# Substitutions in a nanobody against the cell fate regulator YlbF

The target was the cell fate regulator YlbF (YheA/YmcA/DUF963 family) from Sporomusaceae.

Target sequence: MNVHDKAHELGKALRNSEEYQAFLATKQQLDGDAASKKMVQDFFKKKLTAEYELMAGNPEDKEKSEELQKMYELIMLNPKARDFIHAHMRFQQIAADIYKIIGDAVAEGMDLFGKE

Starting nanobody, numbered sequentially along the chain: QVQLVESGGGLVQAGGSLRLSCAASGRTFGNYLMGWYRQAPGKQRELVAAIHDEIFPYYGDFVKGRFTISRGNAKNTVYLQMNSLSVEDTAVYYCAAREEDPFSVSVSSPSSKQYWGQGTQVTVSS

Predicted structure:
């Protein structure tokens, strides 16, 4: 069995996983409710904007952070938005773990230029 | 652990263009904001551009539409297309990646880390 066969088996396992299936199910429910979807979209946009400001060297804005916390609390009271956020996070973690496993397995010898 | 390697710097005449590339190794997908900083001699390092996935990029005010940040198909490479270069753009350009926690409500999450490349020199003559 070769590497491509194993990669296809991994893709099938990931597709059939509880994490991916929950992500798809919660996404479908979210897409069917415009108000809940807007709550999630607005939160991600505001969070990303705040992160760019920190990268730009601007000090943390506690008012903006408090605003994000309030938006998150409203999301947690909305089952469709809440379930999507939780499922999205769980799936991203599993995917990241898989990429880490692959990267760690082939880390030896990747320094082609061998400096010091 | 994330390693970032820049390329594409060099000497270019004013009005010219350069395209910088940054290749990331290790975990580089979905959980990272990637961007470019620059530092001219005697000046503080400043953010040039940043991007999350392929949408909603950020540009510093001094860019004025001259530069474009993009992310490669494999999502482990970020590019900076620099057009209409002037002498004021001369600097060492650094690739950066910032780990983010997609579940965190705080932009200053304790799990947030920023990784840096070694830098690539851009020199604009005349």
């Amino acid at each position: 069995m070769n590497v491509h066969d194993k990669a296809h088996e991994l893709g099938k396992a990931l597709r059939n996983s509880e994490e991916y299936q929950a992500f798809l199910a919660t996404k479908q429910q979210l897409d069917g409710d415009a108000a809940s979807k807007k709550m999630v979209q607005d939160f991600f946009k505001k969070k990303l904007t705040a992160e760019y400001e920190l990268m730009a060297g601007n000090p943390e804005d506690k008012e903006k952070s408090e605003e994000l916390q309030k938006m998150y609390e409203l999301i947690m009271l909305n089952p469709k938005a809440r379930d999507f956020i939780h499922a999205h996070m769980r799936f991203q973690q599993i995917a990241a773990d898989i990429y880490k496993i692959i990267g760690d397995a082939v880390a030896e010898g990747m320094d082609l230029f061998g400096k010091e | 652990q994330v390693q970032l390697v820049e390329s594409g710097g060099g000497l270019v005449q004013a009005g010219g263009s350069l395209r910088l590339s940054c290749a990331a190794s290790g975990r580089t997908f979905g959980n990272y904001l990637m961007g470019w900083y620059r530092q001219a001699p005697g000046k503080q390092r400043e953010l040039v551009a940043a991007i999350h996935d392929e949408i909603f990029p950020y540009y510093g005010d001094f860019v004025k539409g001259r530069f474009t940040i993009s992310r490669g198909n494999a999502k482990n490479t970020v590019y900076l297309q620099m057009n209409s270069l002037s002498v004021e753009d001369t600097a060492v350009y650094y690739c950066a990646a910032r780990e983010e926690d997609p579940f965190s409500v705080s932009v200053s999450s304790p799990s947030s880390k920023q990784y840096w490349g070694q830098g690539t020199q851009v020199t604009v003559s005349s």

All structures and outcomes here were computed, and none was confirmed by experiment.

Design 1. With the starting nanobody as the baseline, Ala50 to Arg and Tyr58 to Arg were made together in CDR2. The baseline had no reliable placement on the target, so neither residue had assignable contacts. When it came to this pair, predicted binding got worse. The variant could not be placed either, leaving the loss unexplained, and it was set aside.

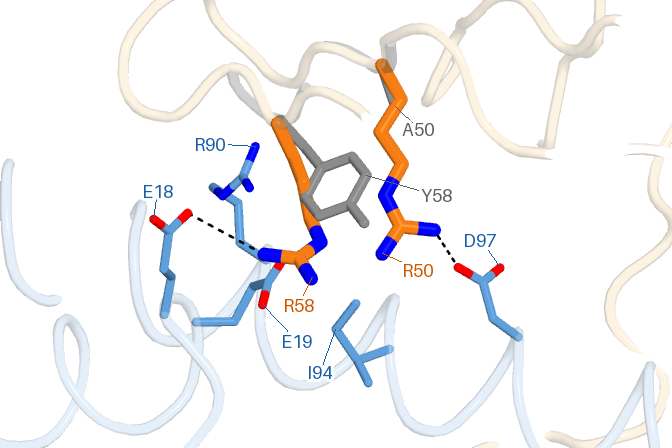
Ala50 to Arg and Tyr58 to Arg, with the old binder overlaid on the new pose: old side chains gray, new ones orange, and target Glu18, Glu19, Arg90, Ile94 and Asp97 blue. Here and below, any dashes link polar atoms that lie close in one sampled model; a bond that most other predictions lack is treated as absent in the text.

Design 2. Phe29 to Ile in CDR1 and Phe103 to Met in CDR3 replaced aromatic rings that had no defined partners. Their effect was to leave predicted binding about as it was. The docking remained uncertain, so this said little about either ring, and both were retained.

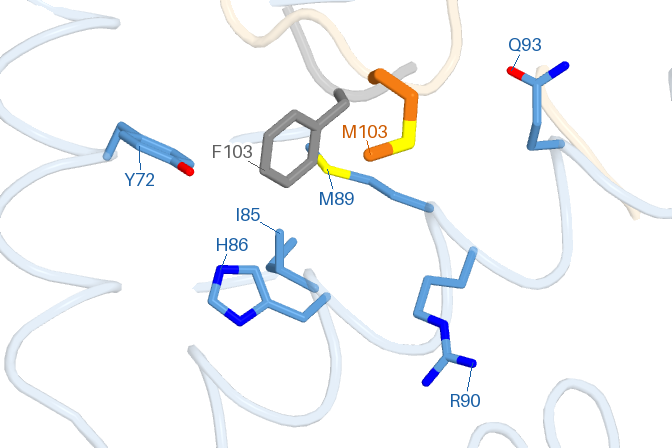
Phe103 to Met, with target Tyr72, Ile85, His86, Met89, Arg90 and Gln93.

Design 3. Tyr58 to Thr put a short, branched side chain at a CDR2 position whose contacts were still unknown. Next to the baseline, this variant probably bound worse in the prediction. No trustworthy complex emerged to suggest why, and Tyr58 stayed.

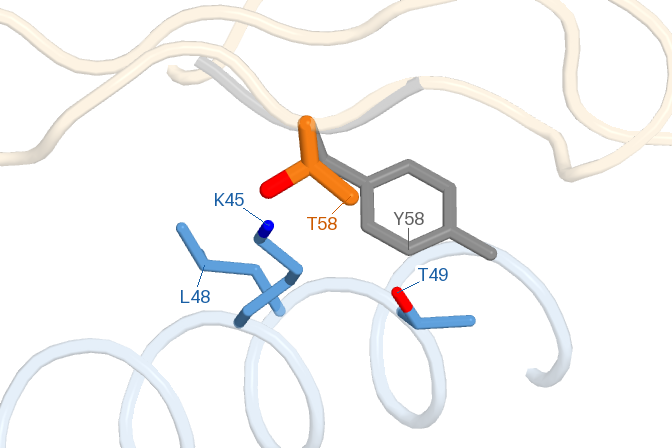
Tyr58 to Thr, the old binder overlaid on the new pose, with target Lys45, Leu48 and Thr49.

Design 4. Ser104 to Tyr enlarged a small CDR3 residue, also without assigned partners. Swapped into the baseline, it impaired predicted binding and was dropped. The loop may accommodate bulk poorly here, but there was no dependable pose to check that against.

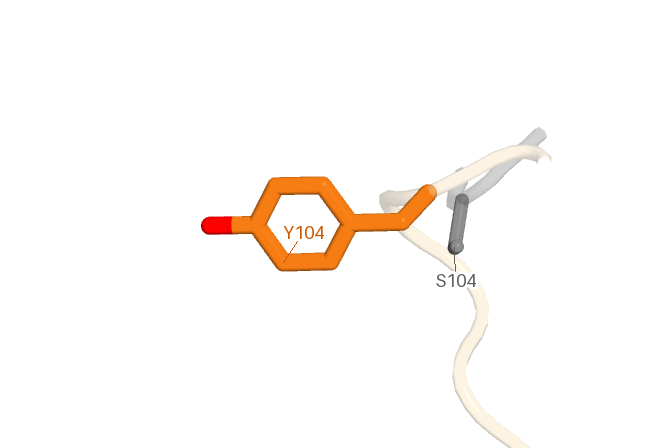
Ser104 to Tyr, with no target residue near enough to draw.

Design 5. Ala50 to Gln in CDR2 was combined with Ser104 to Tyr, again at positions with undefined contacts. For this combination, modelled binding got worse, and the baseline stood. The nanobody remained unplaced, and all one could say of Gln50 was that it did not rescue the tyrosine variant.

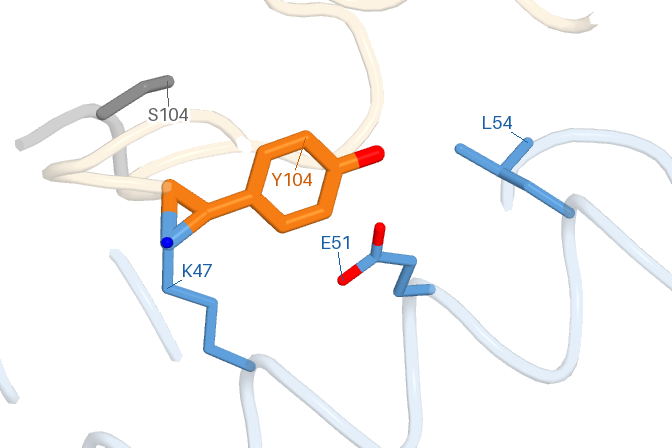
Ser104 to Tyr, with target Lys47, Glu51 and Leu54.

Design 6. Leu33 to Phe introduced a ring in CDR1, where the leucine had no established neighbours on the target. The substitution left expected binding roughly unchanged. Phe33 did lie against target Leu48, Glu51, Tyr52 and Met55, a largely hydrophobic helical face, but reaching that patch brought no clear advantage and the substitution was not kept.

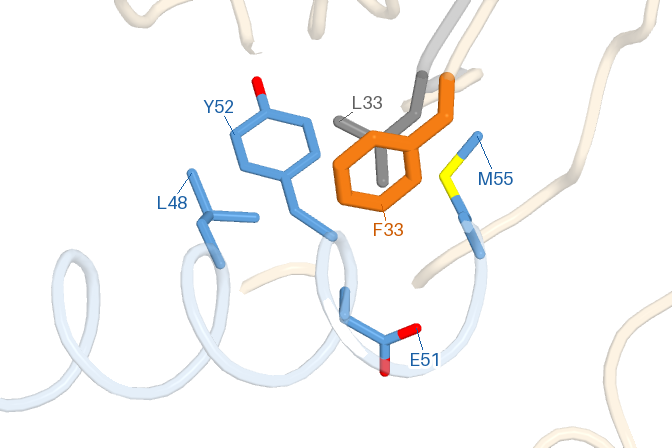
Leu33 to Phe, with target Leu48, Glu51, Tyr52 and Met55.

Design 7. Phe56 to Pro exchanged a CDR2 aromatic, likewise without defined contacts, for a residue that restricts the backbone. Compared with the baseline, the variant was predicted to bind far better, and it became the new baseline. The nanobody now had a defined pose, with the Pro56 backbone hydrogen-bonded to target Tyr52. Since this was a main-chain contact, proline may have helped by shaping the loop, although removing an awkward ring could also have mattered.

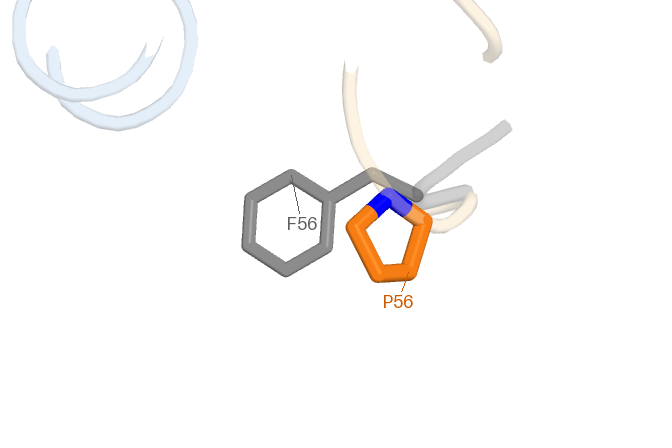
Phe56 to Pro, the old binder overlaid on the new pose, with no target residue near enough to draw.

Design 8. Tyr58 to Ser was paired with Ser104 to Glu. Tyr58 had rested on target Tyr52 and Ala56, while the Ser104 backbone hydrogen-bonded to target Lys47. Introduced into the baseline, the pair severely impaired predicted binding and was discarded. The defined pose was gone. Lost aromatic packing or a larger, charged residue in CDR3 could each have been responsible, and this design did not separate them.

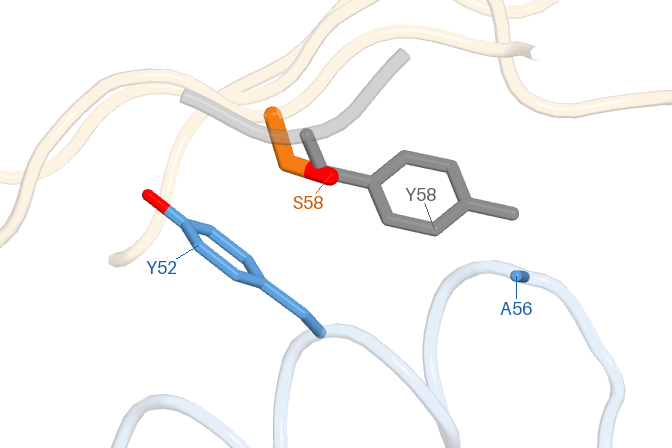
Tyr58 to Ser, with target Tyr52 and Ala56.

Design 9. Asp101 to Gln removed a negative charge from a CDR3 residue whose backbone hydrogen-bonded to target Lys47. Here, predicted binding got better, and Gln101 was carried forward. The backbone bond persisted while its surroundings adjusted. Binder Phe29, Glu100 and Val107 gained packing against target Leu14, Phe44 and Glu60, respectively, whereas binder Arg27 left target Tyr99 and binder Ser106 lost its backbone bond to target Lys47. Binder Glu100 also no longer sat close to target Glu51, so relief of repulsion between acidic groups was a plausible contributor.

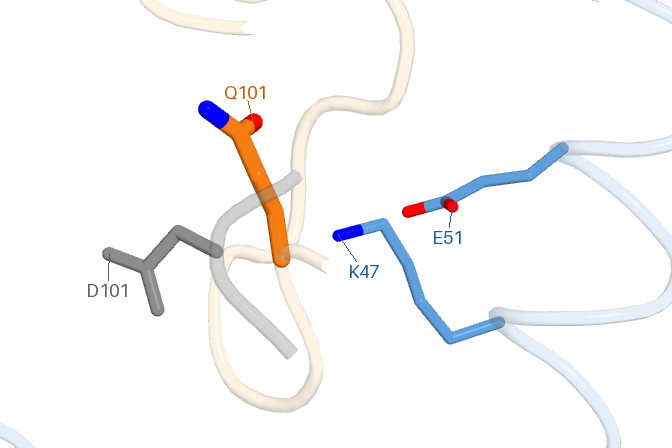
Asp101 to Gln, with target Lys47 and Glu51.

Design 10. Phe103 to Gln altered the CDR3 residue nestled among target Val40, Phe43, Phe84, Ile85 and His88. Its effect was to weaken predicted binding, so Phe103 stayed. Gln103 only grazed target Lys47 and Met89, and binder His52, Glu54 and Glu100 all lost contact with target Phe44. A polar amide was presumably a poor substitute for a ring in this mostly nonpolar pocket.

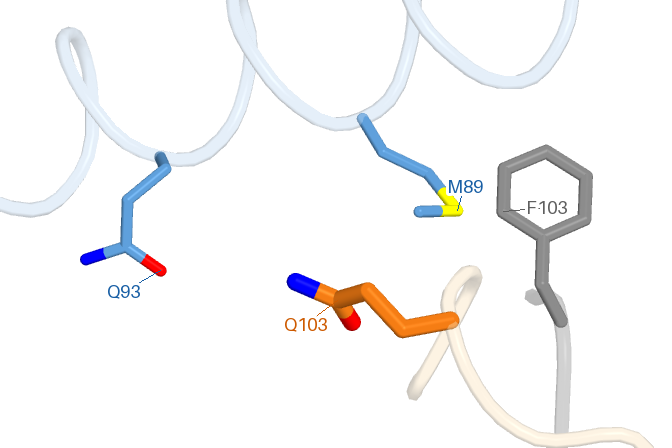
Phe103 to Gln, the old binder overlaid on the new pose, with target Met89 and Gln93.

Design 11. Phe103 to Leu replaced the ring in that same pocket with a smaller hydrophobic group. Against the baseline, this variant was expected to bind worse, and it was not kept. Leu103 packed only against target Ile85, and the same contacts with target Phe44 disappeared. Taken with the glutamine result, this suggested that the pocket needed the size and shape of the ring as well as its hydrophobicity.

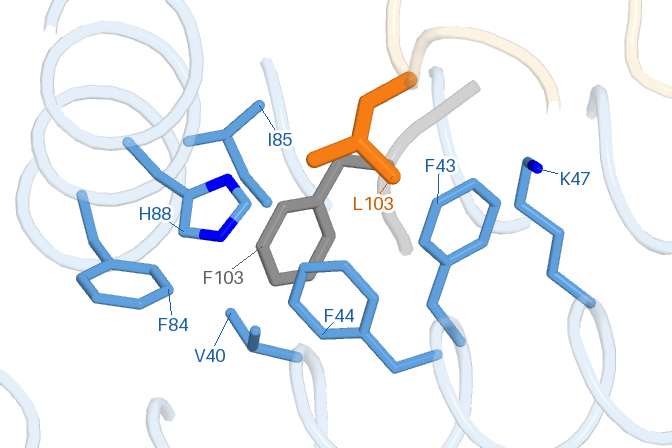
Phe103 to Leu, with target Val40, Phe43, Phe44, Lys47, Phe84, Ile85 and His88.

Design 12. Arg98 to Val changed a CDR3 residue that formed a salt bridge with target Glu51 and lay against target Met55. Placed in the baseline, it sharply reduced predicted binding and was rejected. The nanobody could no longer be positioned reliably. Valine has neither the charge nor the reach of arginine, so an important anchor had probably been removed.

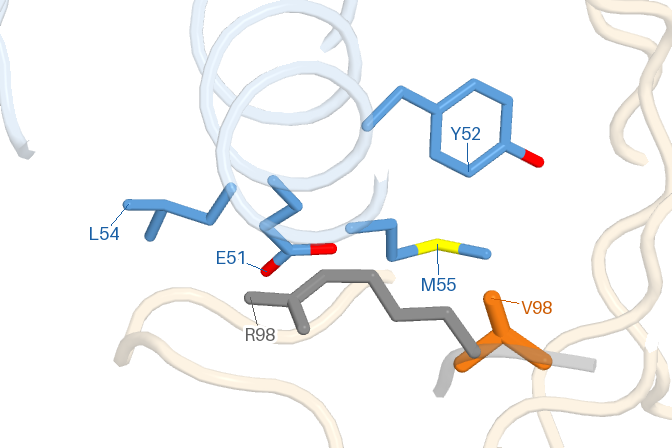
Arg98 to Val, with target Glu51, Tyr52, Leu54 and Met55.

Design 13. Ser104 to Leu added hydrophobic bulk where the CDR3 backbone bonded to target Lys47. With this substitution, computed binding got far worse, and serine was retained. The pose shifted, Leu104 met target His88 instead, binder Phe29 left target Leu14, and binder His52 and Glu54 left target Phe44. Every design with a larger residue at 104 had fared worse, consistent with a loop that needs a small side chain there.

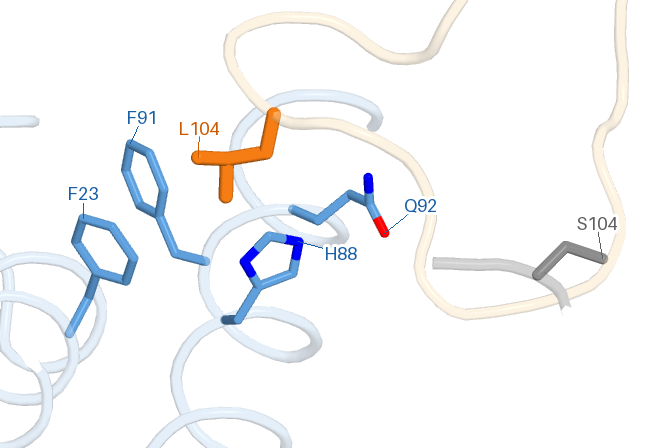
Ser104 to Leu, the old binder overlaid on the new pose, with target Phe23, His88, Phe91 and Gln92.

Design 14. Leu33 to Ile in CDR1 came with Glu100 to Val in CDR3. Leu33 had touched target Leu48, Glu51, Tyr52 and Met55, and Glu100 had touched target Phe44. Together they strengthened predicted binding, and both entered the baseline. Ile33 kept the same partners, while Val100 now sat against target Lys47, Leu48 and Glu51. Replacing an acid near target Glu51 with a compact nonpolar group offered a reasonable explanation, but neither substitution was tested alone.

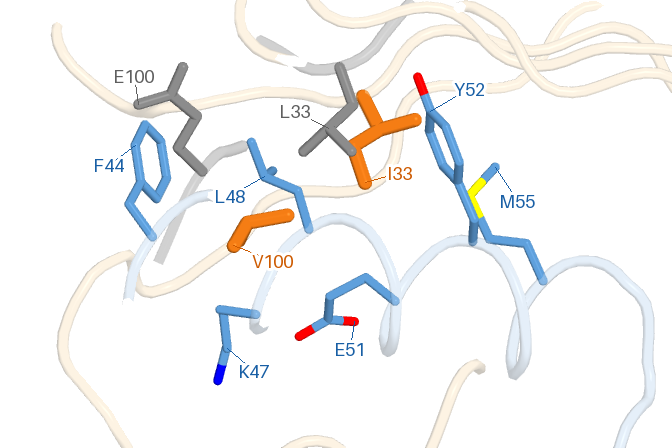
Leu33 to Ile and Glu100 to Val, with target Phe44, Lys47, Leu48, Glu51, Tyr52 and Met55.

Design 15. His52 to Phe and Tyr58 to Phe removed polar groups from CDR2. Binder His52 had contacted target Phe44 and Leu48 and made a backbone hydrogen bond to target Tyr52, while Tyr58 covered target Tyr52 and Ala56. Relative to the baseline, the variant was predicted to bind worse and was dropped. Phe52 kept the packing but lost the hydrogen bond, and Phe58 no longer reached target Ala56. Binder Glu54 lost target Phe44 and Leu48, binder Ile55 traded target Tyr52 for Phe44, and binder Phe29 gained target Gln92. CDR2 seemed to have settled less favorably, through either substitution or both.

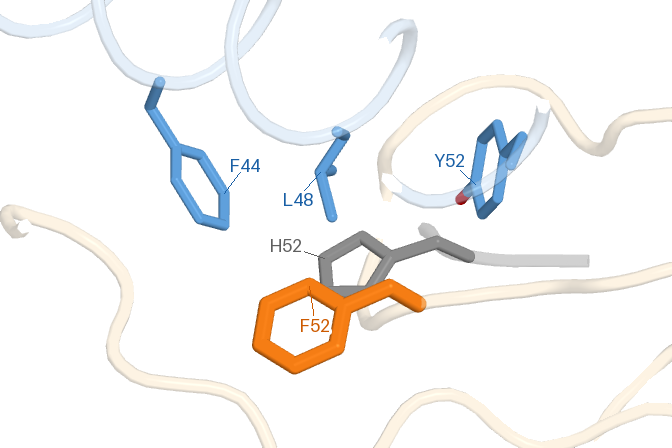
His52 to Phe, with target Phe44, Leu48 and Tyr52.

Design 16. Thr28 to Asn changed a CDR1 residue that only brushed target Tyr99. Swapped into the baseline, it did not appreciably alter predicted binding and was not adopted. Asn28 made fuller contact with that tyrosine, but this apparently peripheral interaction counted for little.

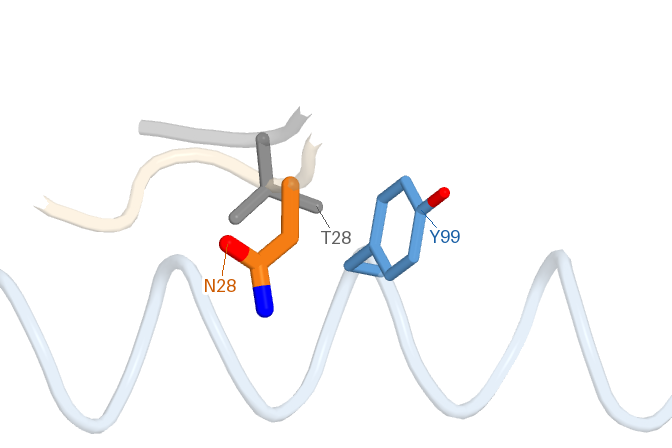
Thr28 to Asn, with target Tyr99.

Design 17. Ser106 to Lys and Gln114 to Thr were both in CDR3. In this baseline the Ser106 backbone was again bonded to target Lys47, and Gln114 skimmed target Met55. As for predicted binding, it stayed about where it was, and neither substitution was kept. Lys106 preserved the backbone bond, and Thr114 had no consistent target contact. Probably neither original side chain had contributed much.

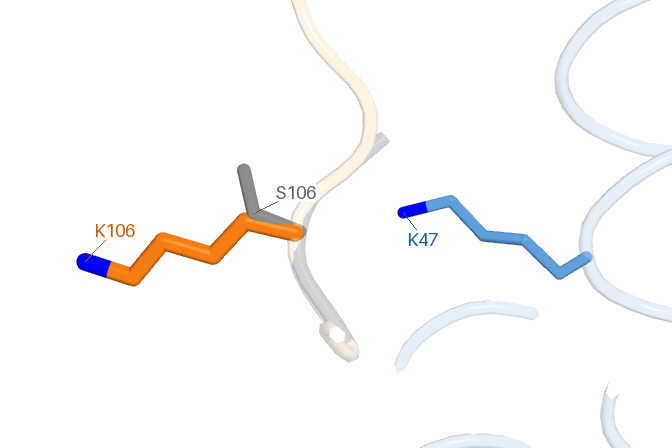
Ser106 to Lys, with target Lys47.

The best overall was design 14, which carried Leu33 to Ile, Phe56 to Pro, Glu100 to Val and Asp101 to Gln. It had a confidently modelled interface and was predicted to bind far better than the start.

Final sequence: QVQLVESGGGLVQAGGSLRLSCAASGRTFGNYIMGWYRQAPGKQRELVAAIHDEIPPYYGDFVKGRFTISRGNAKNTVYLQMNSLSVEDTAVYYCAAREVQPFSVSVSSPSSKQYWGQGTQVTVSS

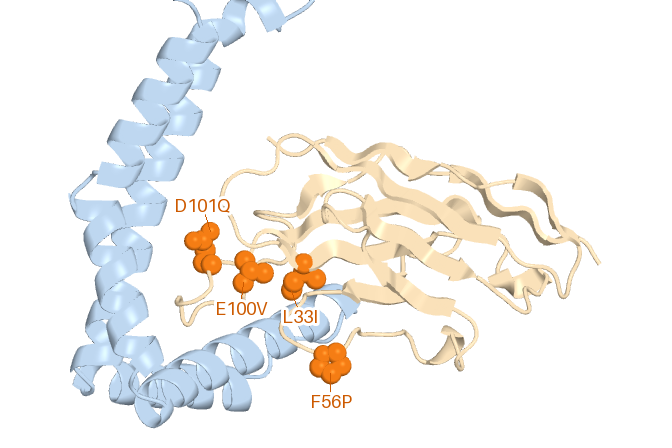
The whole final complex, with the target pale blue, the binder pale orange and the side chains that differ from the start as orange spheres.

The predictions favored a binder that covered the target's helical face from Phe44 to Ala56 with mostly nonpolar packing. Binder Ile33 and Val100 lay on that face, Tyr37, Leu47 and Ala50 gathered around target Met55, and Arg98 supplied a long, positive partner for target Glu51. In CDR2 they favored proline at 56, with His52 and Tyr58 retained around target Tyr52. In CDR3 they favored neutral glutamine over aspartate at 101, an aromatic ring at 103 for the pocket around target Phe43 and Phe84, and a small serine at 104, with the loop backbone bonding to target Lys47. They argued against acidic residues near target Glu51, removing Arg98, a smaller or polar side chain at 103, bulk at 104, and converting His52 and Tyr58 together to phenylalanine.